Side-chain replacements in a minibinder for a PASTA domain protein

The target is a PASTA domain-containing protein from Streptomycetaceae.

Target sequence: MPSFVGQGLQTAQDGAQEAGYFNLASSDSLGRGRMQILDRDWQVCFQDPAPGHASTDTKVTFGVVKIEENCPPAPISSDVPSASNNNPTPNVIGKSANVARAAFPSNASVRSQDVSGSGRAVLVESNWQVCTQTPAGGSPYNGQPVLLGVVKFGESCP

Starting binder sequence: DLEVLEEEEIEGVRIRIYRTRSGRLVLAWRYDGIWFARVFGYNNVNHRFPSRRASLRFLRRVLAQ

Computed backbone of the complex, before any changes:
Amino acid sequence: MPSFVGQGLQTAQDGAQEAGYFNLASSDSLGRGRMQILDRDWQVCFQDPAPGHASTDTKVTFGVVKIEENCPPAPISSDVPSASNNNPTPNVIGKSANVARAAFPSNASVRSQDVSGSGRAVLVESNWQVCTQTPAGGSPYNGQPVLLGVVKFGESCP
Amino acid sequence: DLEVLEEEEIEGVRIRIYRTRSGRLVLAWRYDGIWFARVFGYNNVNHRFPSRRASLRFLRRVLAQ
């Protein structure tokens, strides 16, 4: 297992395949749940497994940030405290809609709506960041329907 | 059970969206001469193909699941 930390994600994936590792995944090290579509736009901050001995059939996961971002000292978890009755509603502002949904019980009604004014359908939740939420973060959660106002990553919240 | 083909732009790239028979999302796109596919709810592997034909063969196989 070579060292890939500090490389661009595309270079790291190419290098891993040349070394015989084909089971490759990536994740957002800032915990926002962003997808890595343009590999050249991301840099590797962390790798699992670490450099050294590893079977070539092992899964390799790259922890990444955008090339204009700084690597955090450790991967930031996308976990948000789970909502439950009589506990505060978690704050999911700035997370992807995918991460935000996971913060609520599996039986909760969670909807995402494009609030940019463009009326687009929200299809790939990892592409969209949360601008607004109902119920508000910190308010009591009693199983109410959850409404997320979202825009794509890279867009400004209105 | 027909798959619904939709499109979404992600990071400036036009992404084709499919759904398997079991309901999983599958994304397909092309960037820098490489064809990619990603199957959600499995292991989050980014599949890379050197040709459109190879990617379509993979997609046909996965979408039947």

Every structure and outcome here is computed rather than measured, with each effect drawn from a comparison of predicted interfaces.

1. Problem: How does E8L affect the binder's recognition of the target? Solution: Predicted recognition suffers badly. In the parent, meaning the best design so far, Glu8 on the first strand lies against target Val124 and hydrogen-bonds to its backbone, as well as to target Asn127 and Trp128. Leucine's side chain cannot make those bonds, which may be why the candidate has no reliable placement on the target.

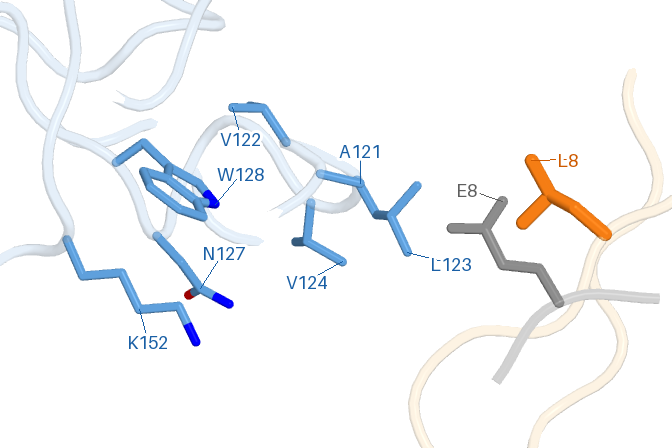
E8L beside target Val124, Asn127 and Trp128, with the old side chain gray, the new one orange and target residues blue. These views use one predicted model apiece and draw its polar contacts as dashes; the description keeps to bonds found in a majority of the models.

2. Problem: For binding, is R48H an upgrade or a downgrade? Solution: Neither; it is a predicted sideways move, and the parent stays. Arg48, on the binder's fifth strand, forms salt bridges with target Asp14 and Asp39. Histidine finds no lasting partner, and binder Tyr31 also loses its packing against target Arg40. The contacts do not explain why these losses cost so little.

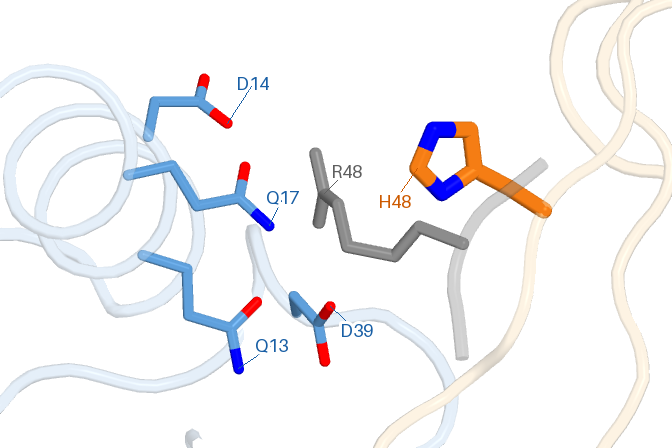
R48H with target Gln13, Asp14, Gln17 and Asp39.

3. Problem: Does E11W+V45T favour binding or disfavour it? Solution: The prediction strongly disfavours it. The parent's loop residue Glu11 hydrogen-bonds to target Trp42 and the backbone of Ile37 and Leu38, and pairs with target Lys66. Binder Val45, on the fifth strand, only grazes the target. No convincing complex emerges. Trading a polar network for a bulky ring is a plausible cause, but neither replacement is tested alone.

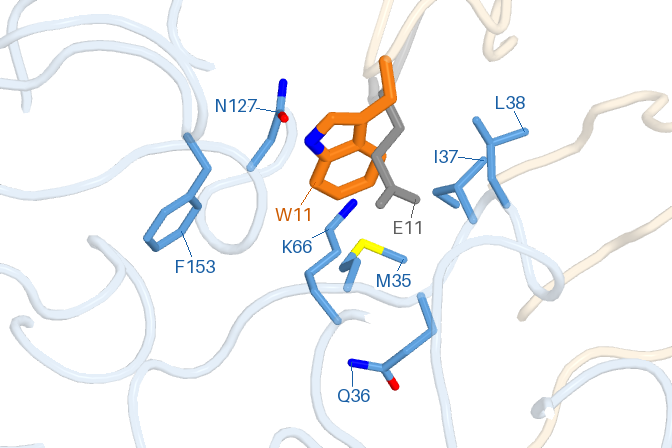
E11W laid onto the parent's pose, near target Ile37, Leu38 and Lys66.

4. Problem: How does I10K+R48Q alter the interaction? Solution: The modelled interaction is greatly diminished. Binder Ile10, on the first strand, nestles against target Ile37, Val124 and Asn127. Lysine would bring a charge to this largely greasy patch, while glutamine removes the charge behind binder Arg48's salt bridges. Either could contribute to the candidate's uncertain placement.

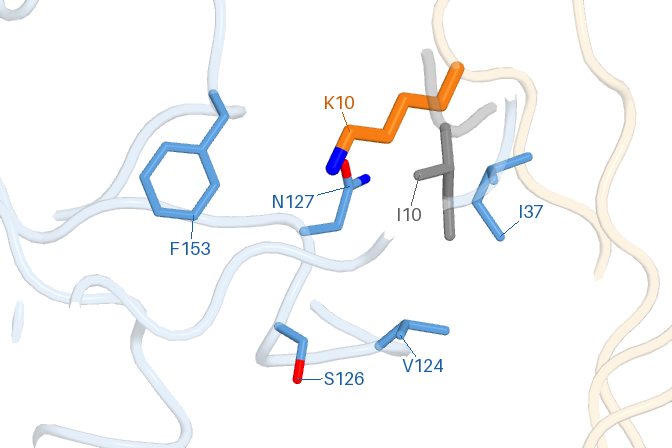
I10K laid onto the parent's pose, near target Ile37, Val124 and Asn127.

5. Problem: What does R38N+V45E do to recognition? Solution: Predicted recognition improves, and this candidate becomes the parent. On the binder's fourth strand, Asn38 touches target Met35 as arginine did. Binder Glu45 rests against target Ala25 and forms a salt bridge with Lys59, where valine made little contact. The binder shifts, its Asn46 pairing backbones with target Ser26 while its Glu6 and Glu8 lose contacts. The new charge pair is an appealing explanation, though the gain belongs to both replacements together.

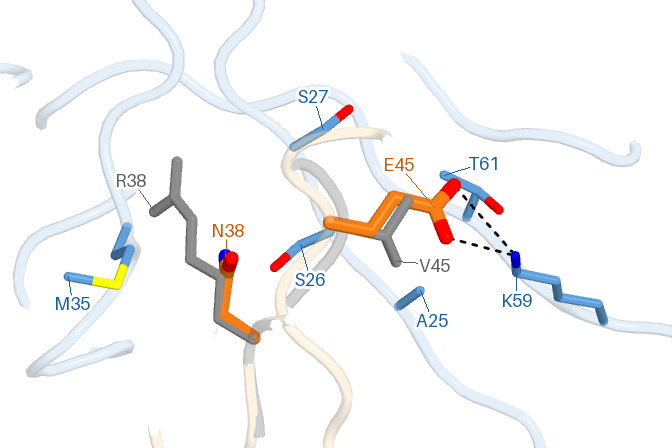
R38N+V45E near target Ala25, Met35 and Lys59, with the old binder laid onto the new pose.

6. Problem: Is I10N an upgrade or a downgrade for binding? Solution: A predicted downgrade. Binder Ile10 now leans on target Val124, whereas asparagine touches target Ile37 and Asn127. Binder Glu8 gains contacts, but Glu11 loses its packing against target Ile37, and binder Arg48 its bridge to target Asp39. A hydrophobic side chain here seems to seat the binder better than a polar one.

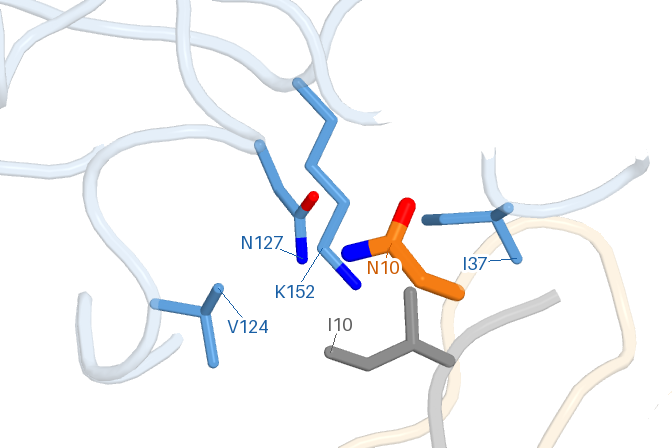
I10N with target Ile37, Val124, Asn127 and Lys152.

7. Problem: Does R48V favour binding or disfavour it? Solution: It heavily disfavours predicted binding. In the shifted pose, binder Arg48 bridges target Asp14 and Asp39, lies along Gln13 and pairs backbones with Leu24. With short, uncharged valine, the binder finds no dependable position. Histidine was tolerated in the starting design, so either the new pose relies more on arginine or valine is a particularly poor substitute.

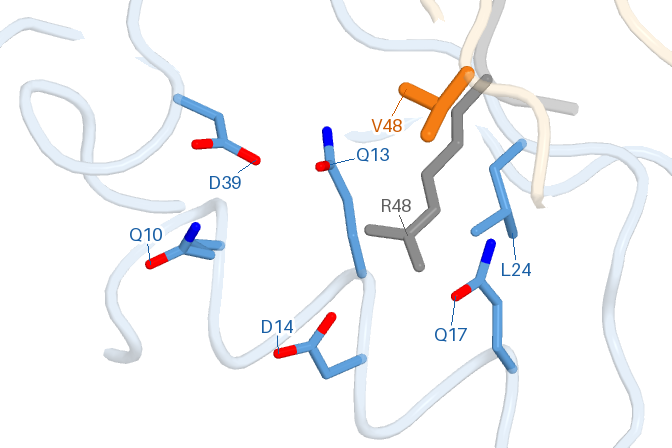
R48V with target Gln13, Asp14, Leu24 and Asp39.

8. Problem: How does F36L change the interaction? Solution: The computed interaction is sharply diminished. Phe36, on the binder's fourth strand, sets its ring against target Asp39. Leucine loses that contact and merely brushes target Ile37. Both side chains are hydrophobic, so the ring's reach and flat shape probably matter more than greasiness alone.

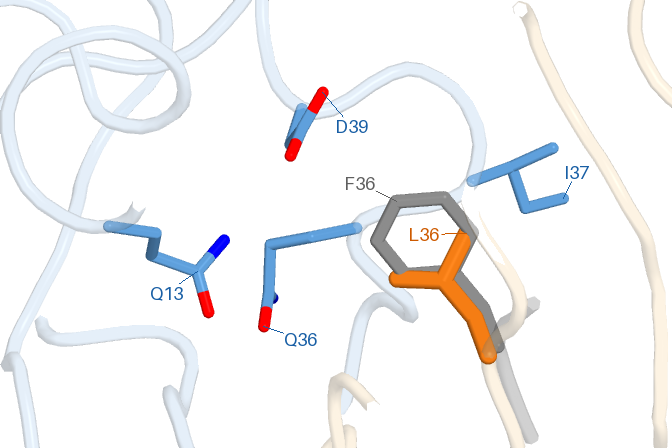
F36L with target Gln13, Ile37 and Asp39.

9. Problem: What is the effect of Y42P on recognition? Solution: Recognition is predicted to improve, and the replacement is carried forward. The binder's loop residue Tyr42 has no consistent partner. Proline sits against target Val99 and Ala102, and its backbone hydrogen-bonds to target Ser78. Binder Ile10, Leu27 and Phe40 also gain contacts. Proline's compact ring may suit those small hydrophobic helix residues while steadying the loop.

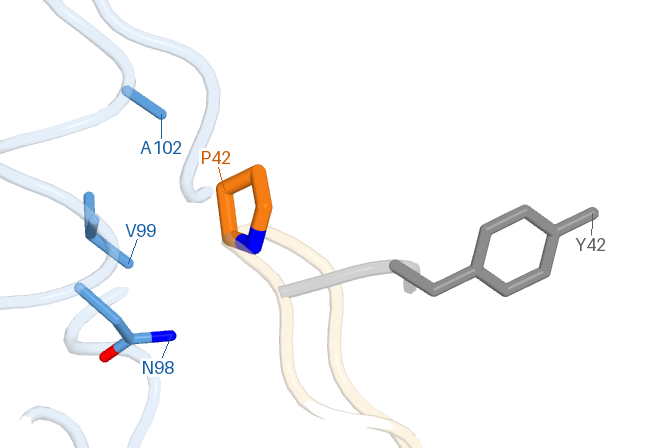
Y42P near target Asn98, Val99 and Ala102, with the old binder laid onto the new pose.

10. Problem: For binding, is Y31A+E45Y a step up or down? Solution: A large predicted step down. Tyr31, on the binder's third strand, contacts target Leu38 and hydrogen-bonds to Arg40, whereas alanine hardly reaches the target. Binder Tyr45 still touches target Ala25 and Lys59 but cannot form glutamate's salt bridge. Binder Asn46 also loses its backbone pairing with target Ser26. The cost cannot be divided between the two replacements.

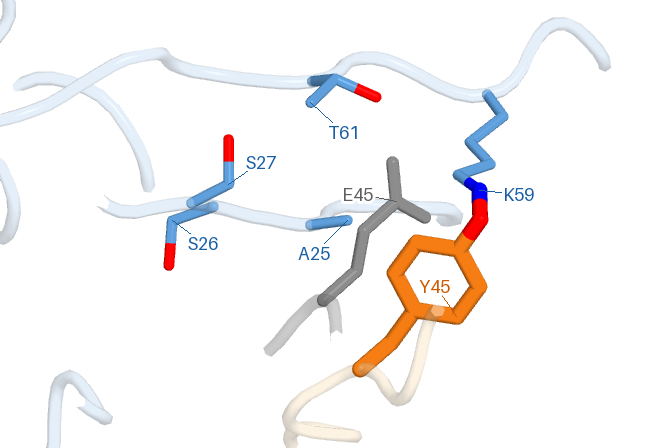
E45Y with target Ala25, Ser26 and Lys59.

11. Problem: Does F40P favour binding or disfavour it? Solution: It favours modelled binding and joins the parent. Phe40, in a binder loop, touches target Asn98, Val124, Glu125 and Ser126. Proline only skims Asn98 and Ser126, while binder Val13 gains a contact with target Leu38. The contacts alone do not account for the improvement; perhaps proline holds the loop in a useful shape.

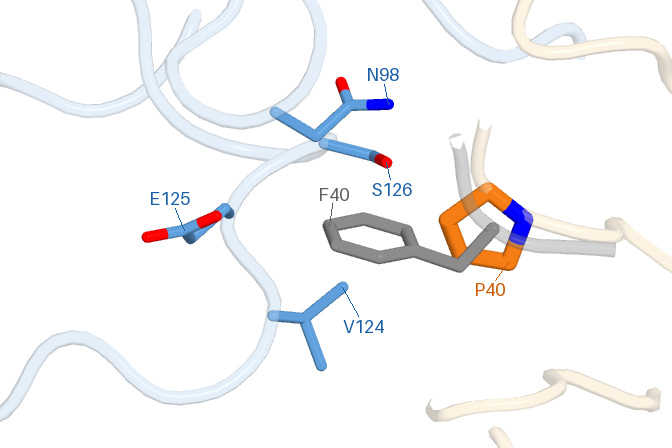
F40P with target Asn98, Val124, Glu125 and Ser126.

12. Problem: How does F36Y alter the interaction? Solution: It leaves the predicted interaction essentially unaltered, so the parent keeps Phe36. Tyrosine preserves the ring contact with target Asp39 and adds a hydrogen bond to it, while binder Arg48 loses its packing against target Asp14. Set beside the leucine result, this suggests that the aromatic ring is what counts.

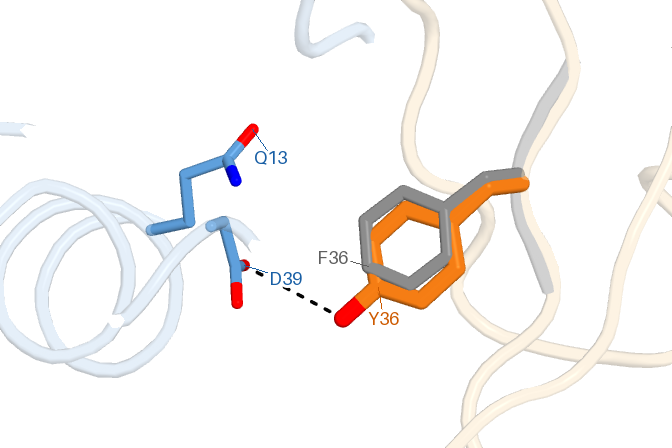
F36Y with target Gln13 and Asp39.

13. Problem: How does recognition respond to E45D+R48L? Solution: Predicted recognition suffers severely. The parent's Glu45 reaches target Lys59, and its Arg48 bridges target Asp14 and Asp39 and hydrogen-bonds to Gln17. Aspartate keeps the charge but shortens the reach, and leucine offers no polar group. The candidate has no trustworthy pose, possibly because two anchors on one strand are disturbed together.

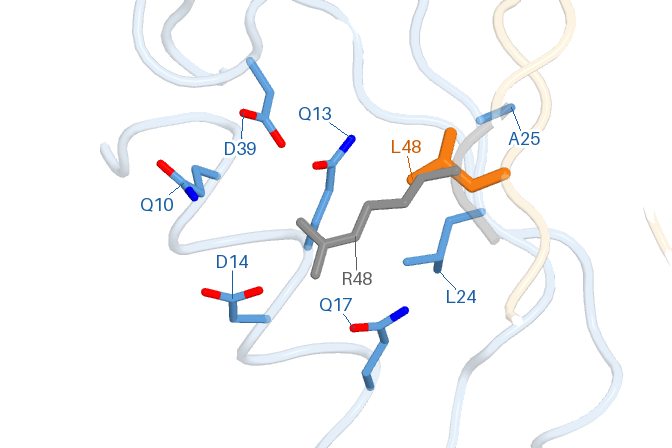
R48L with target Asp14, Gln17 and Asp39.

14. Problem: Is L27V an upgrade or a downgrade for binding? Solution: Neither, by the prediction, and the parent is unchanged. Leu27, on the binder's third strand, touches target Met35 and Val124. The smaller valine keeps only Val124, which suggests that the methionine contact is dispensable from this position.

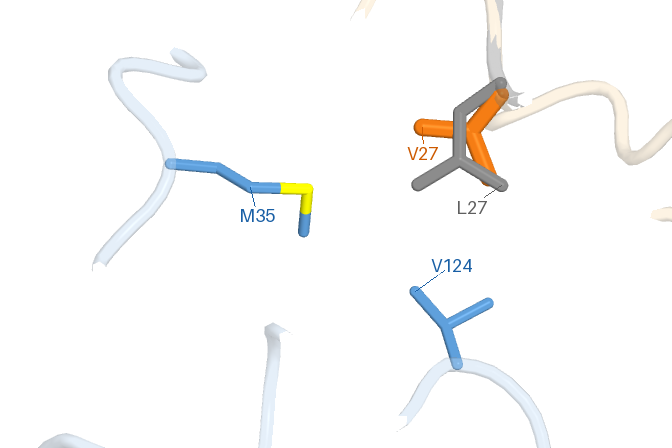
L27V with target Met35 and Val124.

15. Problem: Does D32E+N38P work for binding or against it? Solution: Strongly against it, as modelled. The binder's loop residue Asp32 hydrogen-bonds to target Gln10, and binder Asn38 rests on target Met35. The candidate cannot be placed with confidence. Proline within a strand removes a backbone hydrogen-bond donor and may distort the sheet, although the longer glutamate could also contribute.

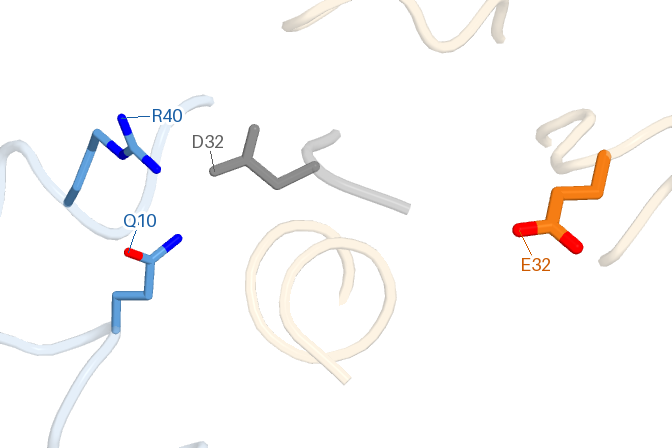
D32E laid onto the parent's pose, near target Gln10 and Arg40.

16. Problem: What does I15L+F49P do to the interaction? Solution: The computed interaction is much diminished. Ile15, on the binder's second strand, contacts target Ile37, while binder Phe49, on the fifth, scarcely meets target Gln17. No credible pose remains. Proline might disrupt the strand next to binder Arg48, but leucine's different branching cannot be ruled out.

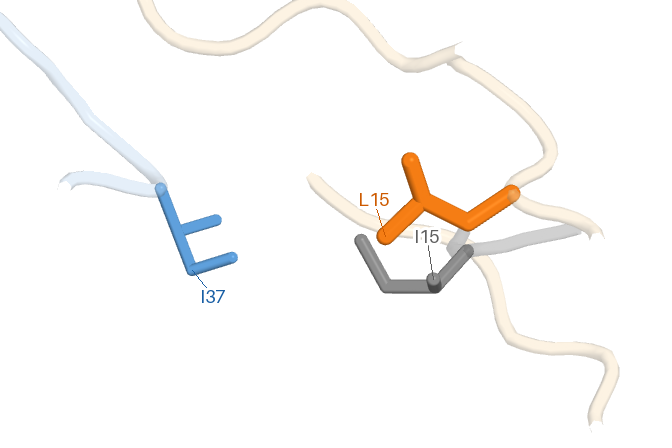
I15L laid onto the parent's pose, near target Ile37.

17. Problem: How does L27V+N44G affect recognition? Solution: Predicted recognition improves, and both replacements are kept. Binder Val27 again retains target Val124 and gives up Met35. The binder's loop residue Asn44 hydrogen-bonds to target Ser126 and the backbone of Gly33, whereas glycine makes only glancing contact with target Ser27 and Asn98. Since L27V alone was neutral on this parent, N44G probably drives the gain. Lost contacts cannot explain it, but glycine may let the loop turn with less strain.

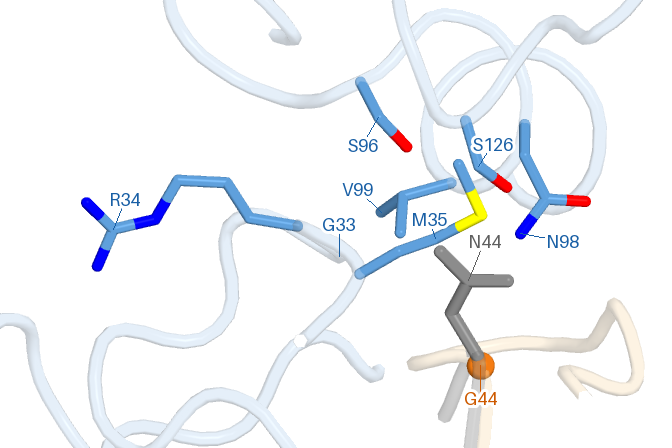
N44G with target Gly33, Asn98 and Ser126.

18. Problem: For binding, is E11V+L25W an upgrade or a downgrade? Solution: A steep predicted downgrade. Binder Val11 touches target Ile37 and Leu38 and removes a negative charge near target Asp41, which looks harmless. On the binder's third strand, however, Trp25 loses leucine's contact with target Leu123. Binder Glu6, Val27 and Gly41 also lose their contacts with target Leu123, Val124 and Asn98, respectively. Tryptophan may be too bulky here, though its effect is not isolated.

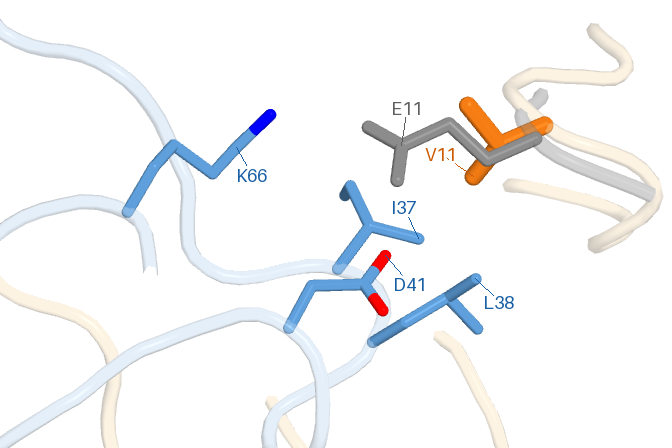
E11V with target Ile37, Leu38, Asp41 and Lys66.

The best design overall is candidate 17, which carries L27V+R38N+F40P+Y42P+N44G+V45E. It has a confidently modelled interface and is predicted to bind far better than the starting design.

Final sequence: DLEVLEEEEIEGVRIRIYRTRSGRLVVAWRYDGIWFANVPGPNGENHRFPSRRASLRFLRRVLAQ

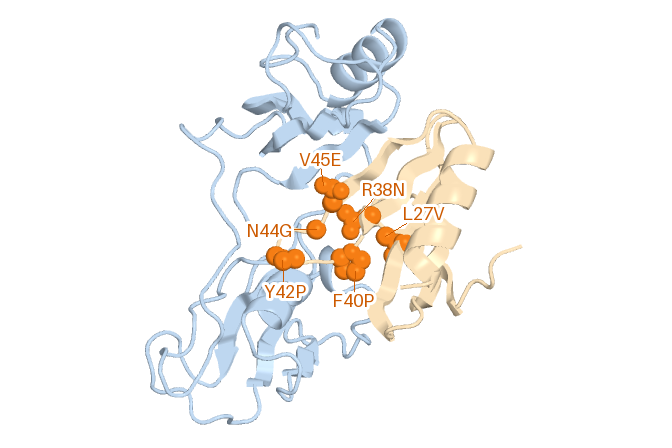
The final complex, with the target pale blue, the binder pale orange and side chains that differ from the start as orange spheres.

What does this target want from a binder? The predictions favour a fifth strand that pairs backbones with target Leu24 and Ser26 and carries long, complementary charged side chains: binder Glu45 for target Lys59, and binder Arg48 for target Asp14 and Asp39. They also favour an aromatic ring, phenylalanine or tyrosine, at binder position 36. Binder Tyr31 looks worth keeping against target Leu38 and Arg40, though it is only replaced as part of a pair.

Over target Ile37, Leu123 and Val124, the favoured design presents hydrophobic side chains at binder positions 10, 13, 15, 17, 25, 27 and 29, with either leucine or valine serving at 27. In the binder loop, the predictions prefer proline at 40 and 42 and probably glycine at 44, suggesting that backbone shape can outweigh side-chain contact.

The predictions argue against asparagine at binder position 10, leucine at 36 and valine at 48, and, in the starting pose, against swapping Glu8 for leucine. With less certainty, because the evidence comes from paired replacements, they also discourage proline within the binder's strands and tryptophan at its positions 11 and 25.